Side-chain replacements in a minibinder against oxidized purine nucleoside triphosphate hydrolase

The target was oxidized purine nucleoside triphosphate hydrolase from Candidatus Sungbacteria.

Target sequence: MDLSTHYTLCIVVDGGRVLLGEKKTGWGQGDWNAFGGRVEAGESNEQAMSRELFEEVGLRAVLSRPCGKIIGDFQPSGEQATVHLYIVSAFAGEPHESDEMRPQWFSADNLPLDRMWKGDRLWFQGVIAGKSVYGHIHYADEREFISSNLTWVDK

Starting binder sequence: NAVRISQEDYDKLAATPEFDAMREEKREIMRRAIEEGLDIDAGVEEAKGVIRALYASYGLEPLR

This is the structural model for those sequences.
Amino acid sequence: MDLSTHYTLCIVVDGGRVLLGEKKTGWGQGDWNAFGGRVEAGESNEQAMSRELFEEVGLRAVLSRPCGKIIGDFQPSGEQATVHLYIVSAFAGEPHESDEMRPQWFSADNLPLDRMWKGDRLWFQGVIAGKSVYGHIHYADEREFISSNLTWVDK
Amino acid sequence: NAVRISQEDYDKLAATPEFDAMREEKREIMRRAIEEGLDIDAGVEEAKGVIRALYASYGLEPLR
């Protein structure tokens, strides 16, 4: 029944700041992203989130919480990506640049929106303000935003 | 603000049974907050408190 590839994204927060990584290579090079990747066979979502955070910027998540689930529907291919979202608010280590990402802290009031995945712009602010988000974002196969249907839980 | 821990202090505690106990306690705090529809922000602050208490019991202070 699950026809989607599963991914995690985690947003590391500290006060009014968020840590993002500038993608250094591959698809989306030059964009600023949260940290994450594909959930591998045998991993829970939380395990994948923690592994990717360490691999990409060298941080150990110590406290995380889920803050949403967004399904990306791509057309005409029909592919789906299910993204499990987390906030990390306790962590160990200092952010380090990896082969994949260059980390930088941004004020939550001054996110680099023009260099972020267009679908991410729809939910980033709400999630860092403490809400949880669920739903679908519809894309053309080349990352072009088409539409969305998102539900917010305000807690 | 986040609880920030030096890599050195993390390495000292990460393999201890006390760290495992802390991990389970904060996981339960967060589970209750989410599943019972409680104040998530309060749950986060309580979980941070558990983390800080662990470090204090070893005479260590988080970076923040």
């Amino acid at each position: 029944m699950d026809l989607s590839t599963h991914y995690t994204l985690c947003i590391v927060v500290d006060g009014g700041r968020v840590l993002l990584g500038e993608k250094k290579t591959g698809w989306g090079q030059g964009d600023w992203n949260a940290f994450g990747g594909r959930v591998e066979a045998g991993e829970s979502n939380e395990q994948a989130m923690s592994r990717e955070l360490f691999e990409e910027v060298g941080l150990r998540a110590v406290l995380s919480r889920p803050c949403g689930k967004i399904i990306g529907d791509f057309q005409p291919s029909g592919e789906q990506a299910t993204v499990h979202l987390y906030i990390v608010s306790a962590f160990a280590g200092e952010p380090h640049e990896s082969d994949e990402m260059r980390p930088q802290w941004f004020s939550a009031d001054n996110l680099p929106l023009d260099r972020m995945w267009k679908g991410d712009r729809l939910w980033f602010q709400g999630v860092i303000a403490g809400k949880s988000v669920y739903g679908h974002i519809h894309y053309a196969d080349e990352r072009e935003f088409i539409s969305s249907n998102l539900t917010w839980v305000d807690k | 603000n986040a609880v920030r821990i030096s890599q050195e202090d993390y390495d000292k505690l990460a393999a201890t049974p006390e760290f495992d106990a802390m991990r389970e306690e904060k996981r339960e705090i967060m589970r209750r907050a989410i599943e019972e529809g409680l104040d998530i922000d309060a749950g986060v602050e309580e979980a941070k408190g558990v983390i800080r208490a662990l470090y204090a019991s070893y005479g260590l202070e988080p970076l923040r």

All structures and outcomes here were computed, so statements about binding describe a predicted interface and rest on no measurement.

1. Arg4→Ile made the binder far less likely to bind, by the model, than the starting design, which served as the baseline. Arg4, on the binder's strand, had formed salt bridges with target Asp14 and Glu94 and rested against Phe91, although the target's positive Arg17 was close. Isoleucine cannot pair with acids, which probably outweighed any relief of charge repulsion. The variant could not be placed reliably, so its contacts were unknown.

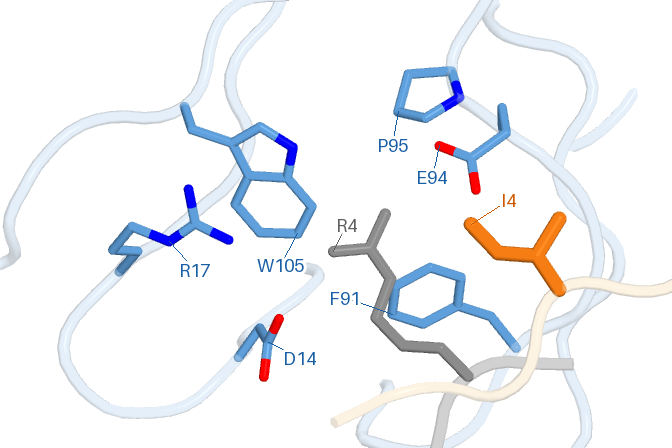
Arg4→Ile overlaid on the baseline pose near target Asp14, Arg17, Phe91 and Glu94, with the old side chain gray, the new one orange and target residues blue. Here and below, any dashes link polar atoms that lie close in one sampled model; the discussion ignores those that don't recur across predictions.

2. Ile34→Val was computed to be highly unfavorable. Ile34, in the binder's second helix, had leaned on target Pro66. Valine is one carbon smaller and may have fallen short of the proline ring, although that contact alone hardly explained so large a loss. The baseline was kept.

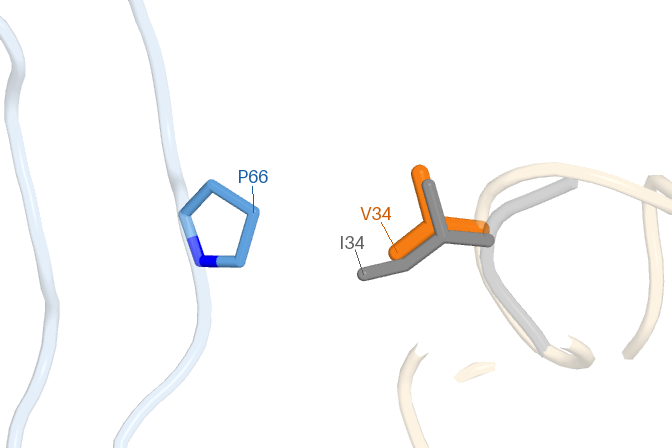
Ile34→Val overlaid on the baseline pose beside target Pro66.

3. With Arg64→Asn, the modelled interaction got much weaker. Arg64, at the end of the binder's C-terminal loop, had made a salt bridge to target Asp14. Asparagine is shorter and neutral, so it presumably lacked both the reach and the charge to stand in. Arginine stayed.

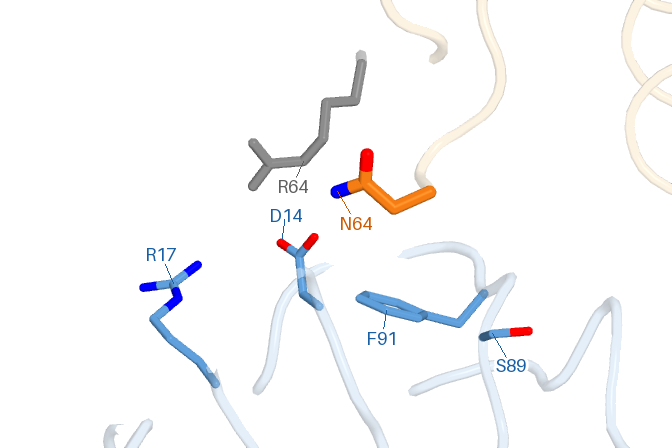
Arg64→Asn superimposed on the baseline pose, with target Asp14, Arg17, Ser89 and Phe91.

4. The Ile5→Met design was expected to be a far weaker binder and was dropped. Ile5, on the strand, had made backbone hydrogen bonds with target Phe91 and Gly93 while packing against Val62 and Ala92. Methionine is also hydrophobic, but it is flexible and lacks the β-branch that favors strands, so it may have supported this pairing less well.

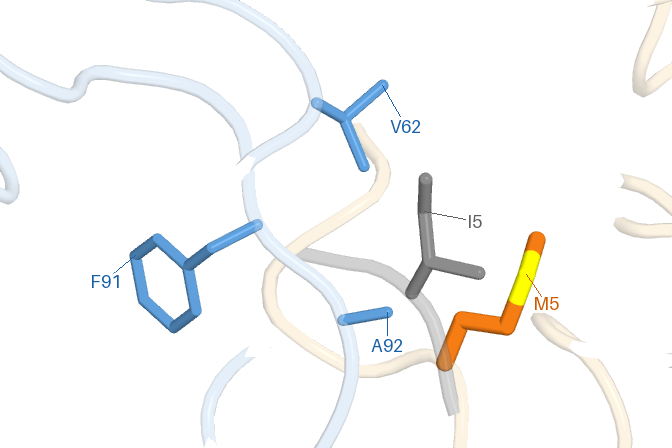
Ile5→Met overlaid on the baseline pose, with target Val62, Phe91 and Ala92.

5. Arg4→Leu + Leu63→Val + Arg64→Thr greatly weakened the modelled interaction, and none was retained. Both binder arginines had paired with target Asp14, and Arg4 also with Glu94, which the binder's loop residue Leu63 had only grazed. Losing positive charge opposite these acids was a plausible cause, but the replacements' separate shares were unknown.

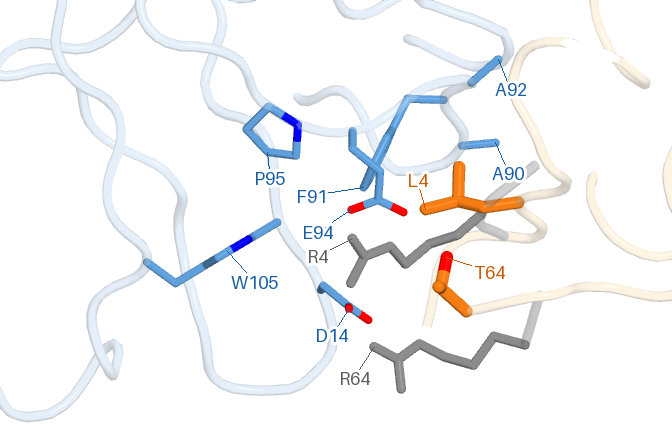
Arg4→Leu + Arg64→Thr superimposed on the baseline pose near target Asp14, Phe91 and Glu94.

6. Arg64→His left the design much less likely to bind, by the model. Histidine is mostly uncharged at neutral pH and shorter than arginine, making it a poor salt-bridge partner for target Asp14. As with asparagine, the result suggested that polarity alone was insufficient here. The baseline stood.

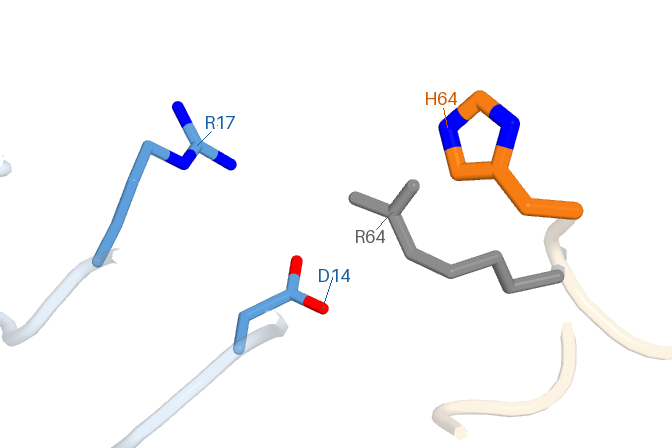
Arg64→His overlaid on the baseline pose beside target Asp14 and Arg17.

7. Ala2→Gly was computed to be strongly unfavorable and was set aside. Ala2, just before the binder's strand, had nestled against target Asp14, Ser89 and Phe91, with a hydrogen bond from its backbone to Asp14. Glycine can in principle keep such a bond, but it removes the methyl group and loosens the chain, and either effect could have mattered.

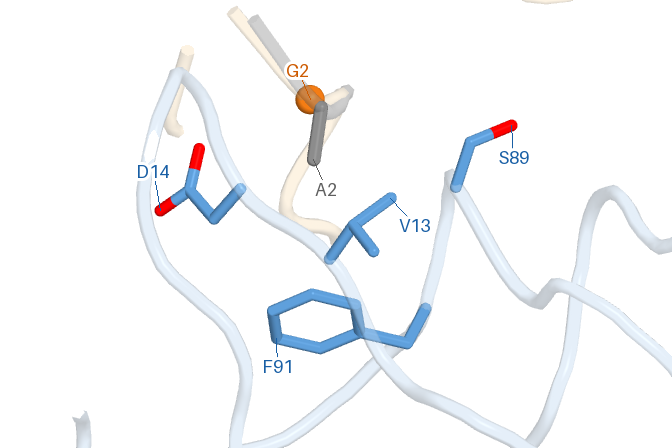
Ala2→Gly with target Val13, Asp14, Ser89 and Phe91.

8. After Val3→Ala, the modelled interaction was far weaker. The backbone of binder Val3 had hydrogen-bonded to those of target Ser89 and Phe91, and the residue had touched target Ala90. Alanine offers less packing surface and favors strands less, so it may have undermined even bonds that involve no side chain. Valine was retained.

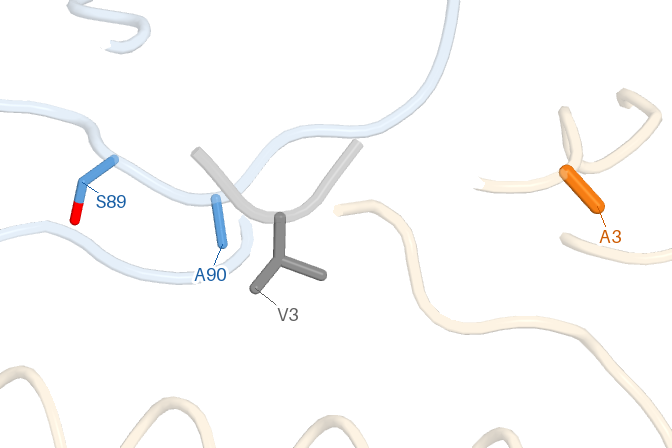
Val3→Ala superimposed on the baseline pose, with target Ser89 and Ala90.

9. Arg27→Asn + Ile34→His + Lys48→Asn gave a design expected to bind much more weakly, which was discarded. In the binder's second helix, Ile34 had contacted target Pro66 and Arg27 had brushed target Glu46. Lys48, in its third helix, had only skimmed target Leu63 and Ser89. Polar histidine may have suited the proline poorly, but the asparagines could also have destabilized their helices.

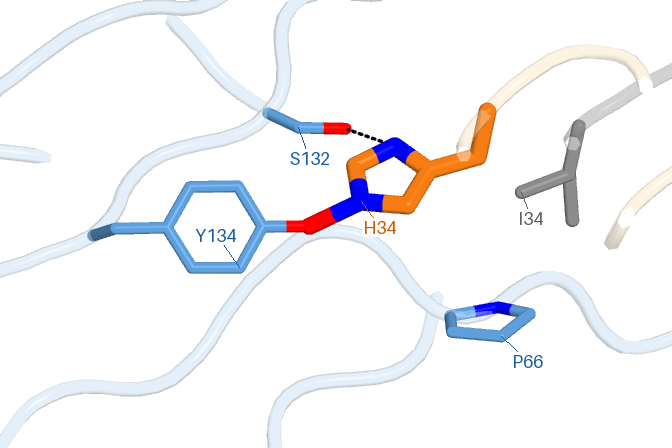
Ile34→His with target Pro66, Ser132 and Tyr134.

10. Arg4→Phe + Ile5→Val + Leu38→Met was very unfavorable in the computation, leaving the baseline in place. Phenylalanine could not reproduce the salt bridges from Arg4 to target Asp14 and Glu94. Valine kept the branching of Ile5 but offered less bulk toward target Val62 and Ala92. Binder Leu38, in a loop, had no consistent contact, so the strand replacements were the likelier causes.

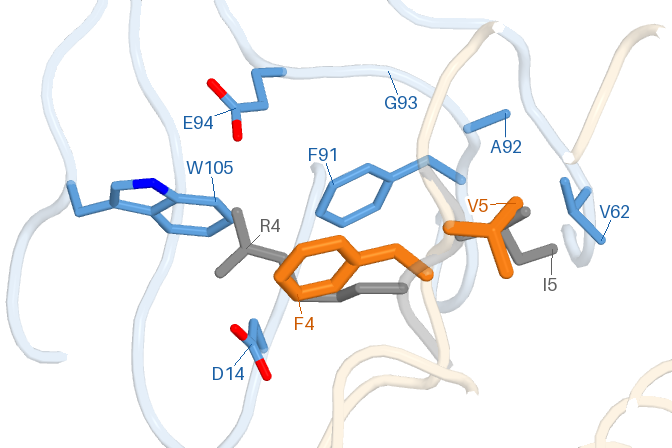
Arg4→Phe + Ile5→Val near target Asp14, Val62, Phe91, Ala92 and Glu94.

11. Ser6→Asp + Ala47→Gly + Leu63→Phe made binding far less likely, by the model, and was not carried forward. Ala47, in the binder's third helix, had sat against target Leu63, and glycine both removes that methyl group and tends to destabilize helices. Binder Ser6 had lightly touched target Ala92 and Gly93, as binder Leu63 had target Glu94. Added charge or bulk at those loop positions could also have contributed.

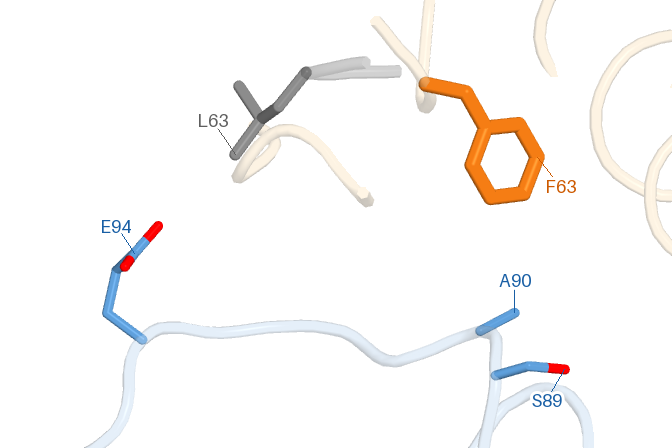
Binder Leu63→Phe overlaid on the baseline pose, with target Ser89, Ala90 and Glu94.

12. Asp39→Glu was computed to be favorable, and this design became the baseline. The replacement lengthened an acidic side chain in the loop between the binder's second and third helices. Neither residue held a consistent contact with the target, and binder Met30 lost its packing against target Arg65. The contacts did not explain the gain.

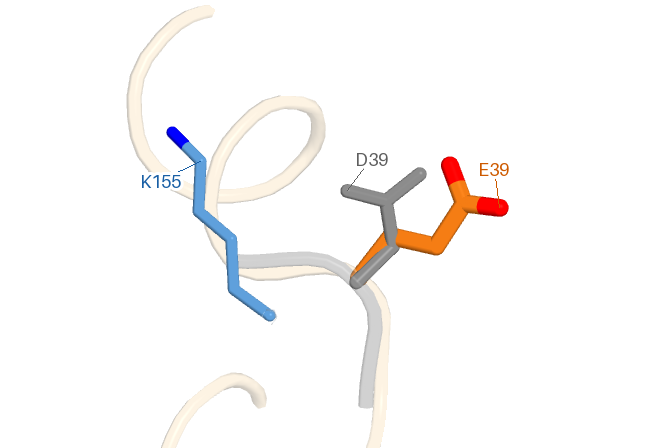
Asp39→Glu with target Lys155.

13. With Arg4→Glu + Gln7→Trp + Leu63→Val, the modelled interaction became much weaker than in the Glu39 baseline, which was kept. Glutamate put a negative charge where Arg4 had paired with target Asp14 and Glu94, probably turning attraction into repulsion. Gln7, in the binder's first helix, had grazed target Gly58, Arg60, Ala92 and Gly93, and binder Leu63 had grazed target Glu94. Their contributions could not be separated.

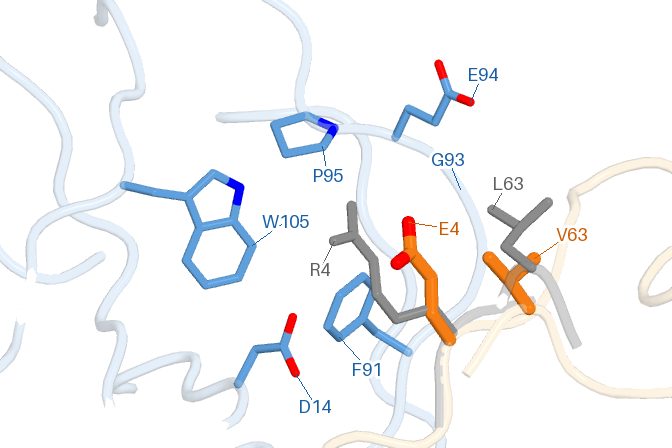
Binder Arg4→Glu + Leu63→Val near target Asp14, Phe91, Gly93 and Glu94.

14. Ile51→Thr was expected to give a far weaker binder and was not adopted. Ile51, in the third helix, had pressed against target Val62. Threonine keeps the β-branch but is smaller and carries a hydroxyl, which is costly to bury without a partner and probably suited this nonpolar spot poorly.

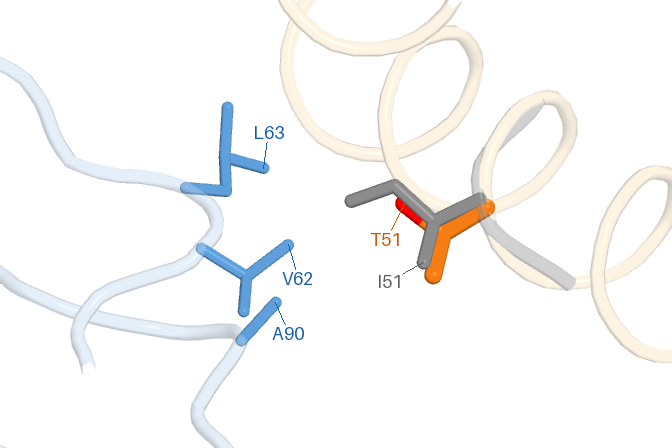
Ile51→Thr superimposed on the baseline pose, with target Val62, Leu63 and Ala90.

15. Arg23→Met made the design more likely to bind, by the model. Arg23, in the binder's second helix, had made no lasting contact with the target, whereas methionine settled against target Val62. A flexible, nonpolar side chain probably helped cover that hydrophobic surface. Met23 joined Glu39 in the baseline.

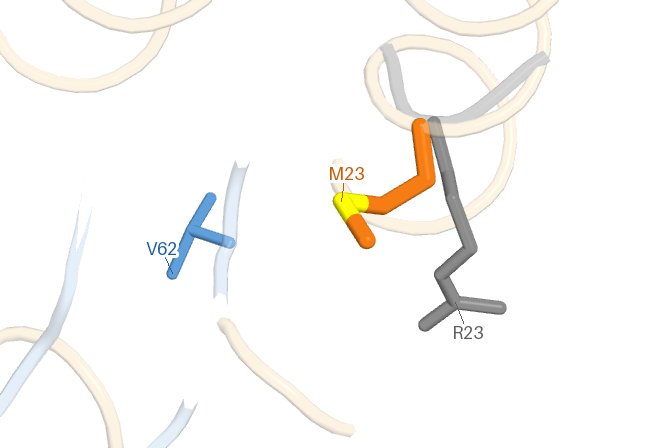
Arg23→Met beside target Val62.

16. With Asn1→Gln + Lys26→Leu + Tyr55→Leu, the modelled interaction got stronger, and all three entered the baseline. Lys26, in the second helix, had hydrogen-bonded to the backbone of target Val62 and touched target Leu63, whereas leucine packed against Val62. The binder's first residue still only brushed target Asp14 and Gly15, and position 55, in the third helix, had no consistent contact before or after. Binder Met30 regained its contact with target Arg65, while binder Val3 lost its contact with target Ala90. Nonpolar packing may have more than repaid the lost hydrogen bond, but no design isolated Leu26.

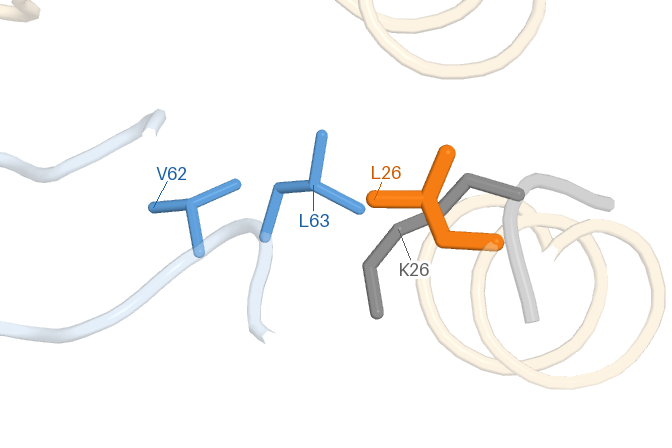
Lys26→Leu with target Val62 and Leu63.

The best design overall was design 16, which carried Asn1→Gln + Arg23→Met + Lys26→Leu + Asp39→Glu + Tyr55→Leu. It had a confidently predicted interface and was expected to be a far stronger binder than the starting design.

Final binder sequence: QAVRISQEDYDKLAATPEFDAMMEELREIMRRAIEEGLEIDAGVEEAKGVIRALLASYGLEPLR

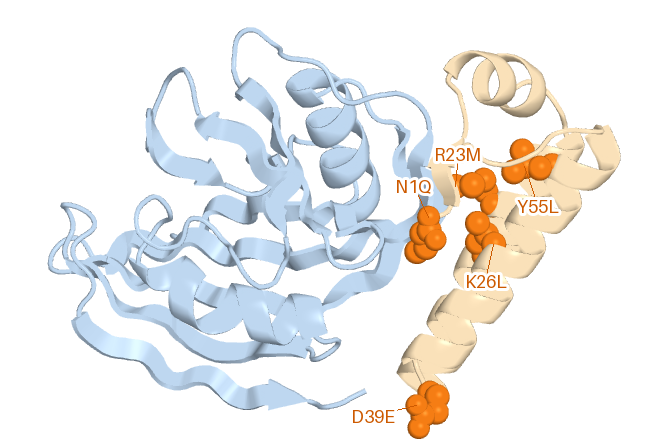
The whole final complex, with the target pale blue, the binder pale orange and side chains that differ from the start as orange spheres.

The predictions favored a binder that paired a short strand with the target's backbone from Ser89 to Gly93. This segment did best with alanine at position 2, β-branched Val3 and Ile5, and a positive Arg4 reaching target Asp14 and Glu94. Arginine was also preferred at binder position 64, although its salt bridge was not among the final contacts.

They also favored largely nonpolar cover for target Val62, supplied by binder Tyr10, Met23, Leu26 and Ile51. Nearby, binder Ala47 met target Leu63, Met30 met target Leu63 and Arg65, Ile34 met target Pro66, and Ile40 met target Arg65 and Lys155. Tyr10, Met30 and Ile40 were never replaced, so their roles rested on contacts alone.

By the model, the changes to avoid were removing or reversing the positive charge facing the target's acids, trading Ile5 for an unbranched side chain, trimming binder positions 2, 3 or 34, and putting a small polar residue at position 51, against target Val62.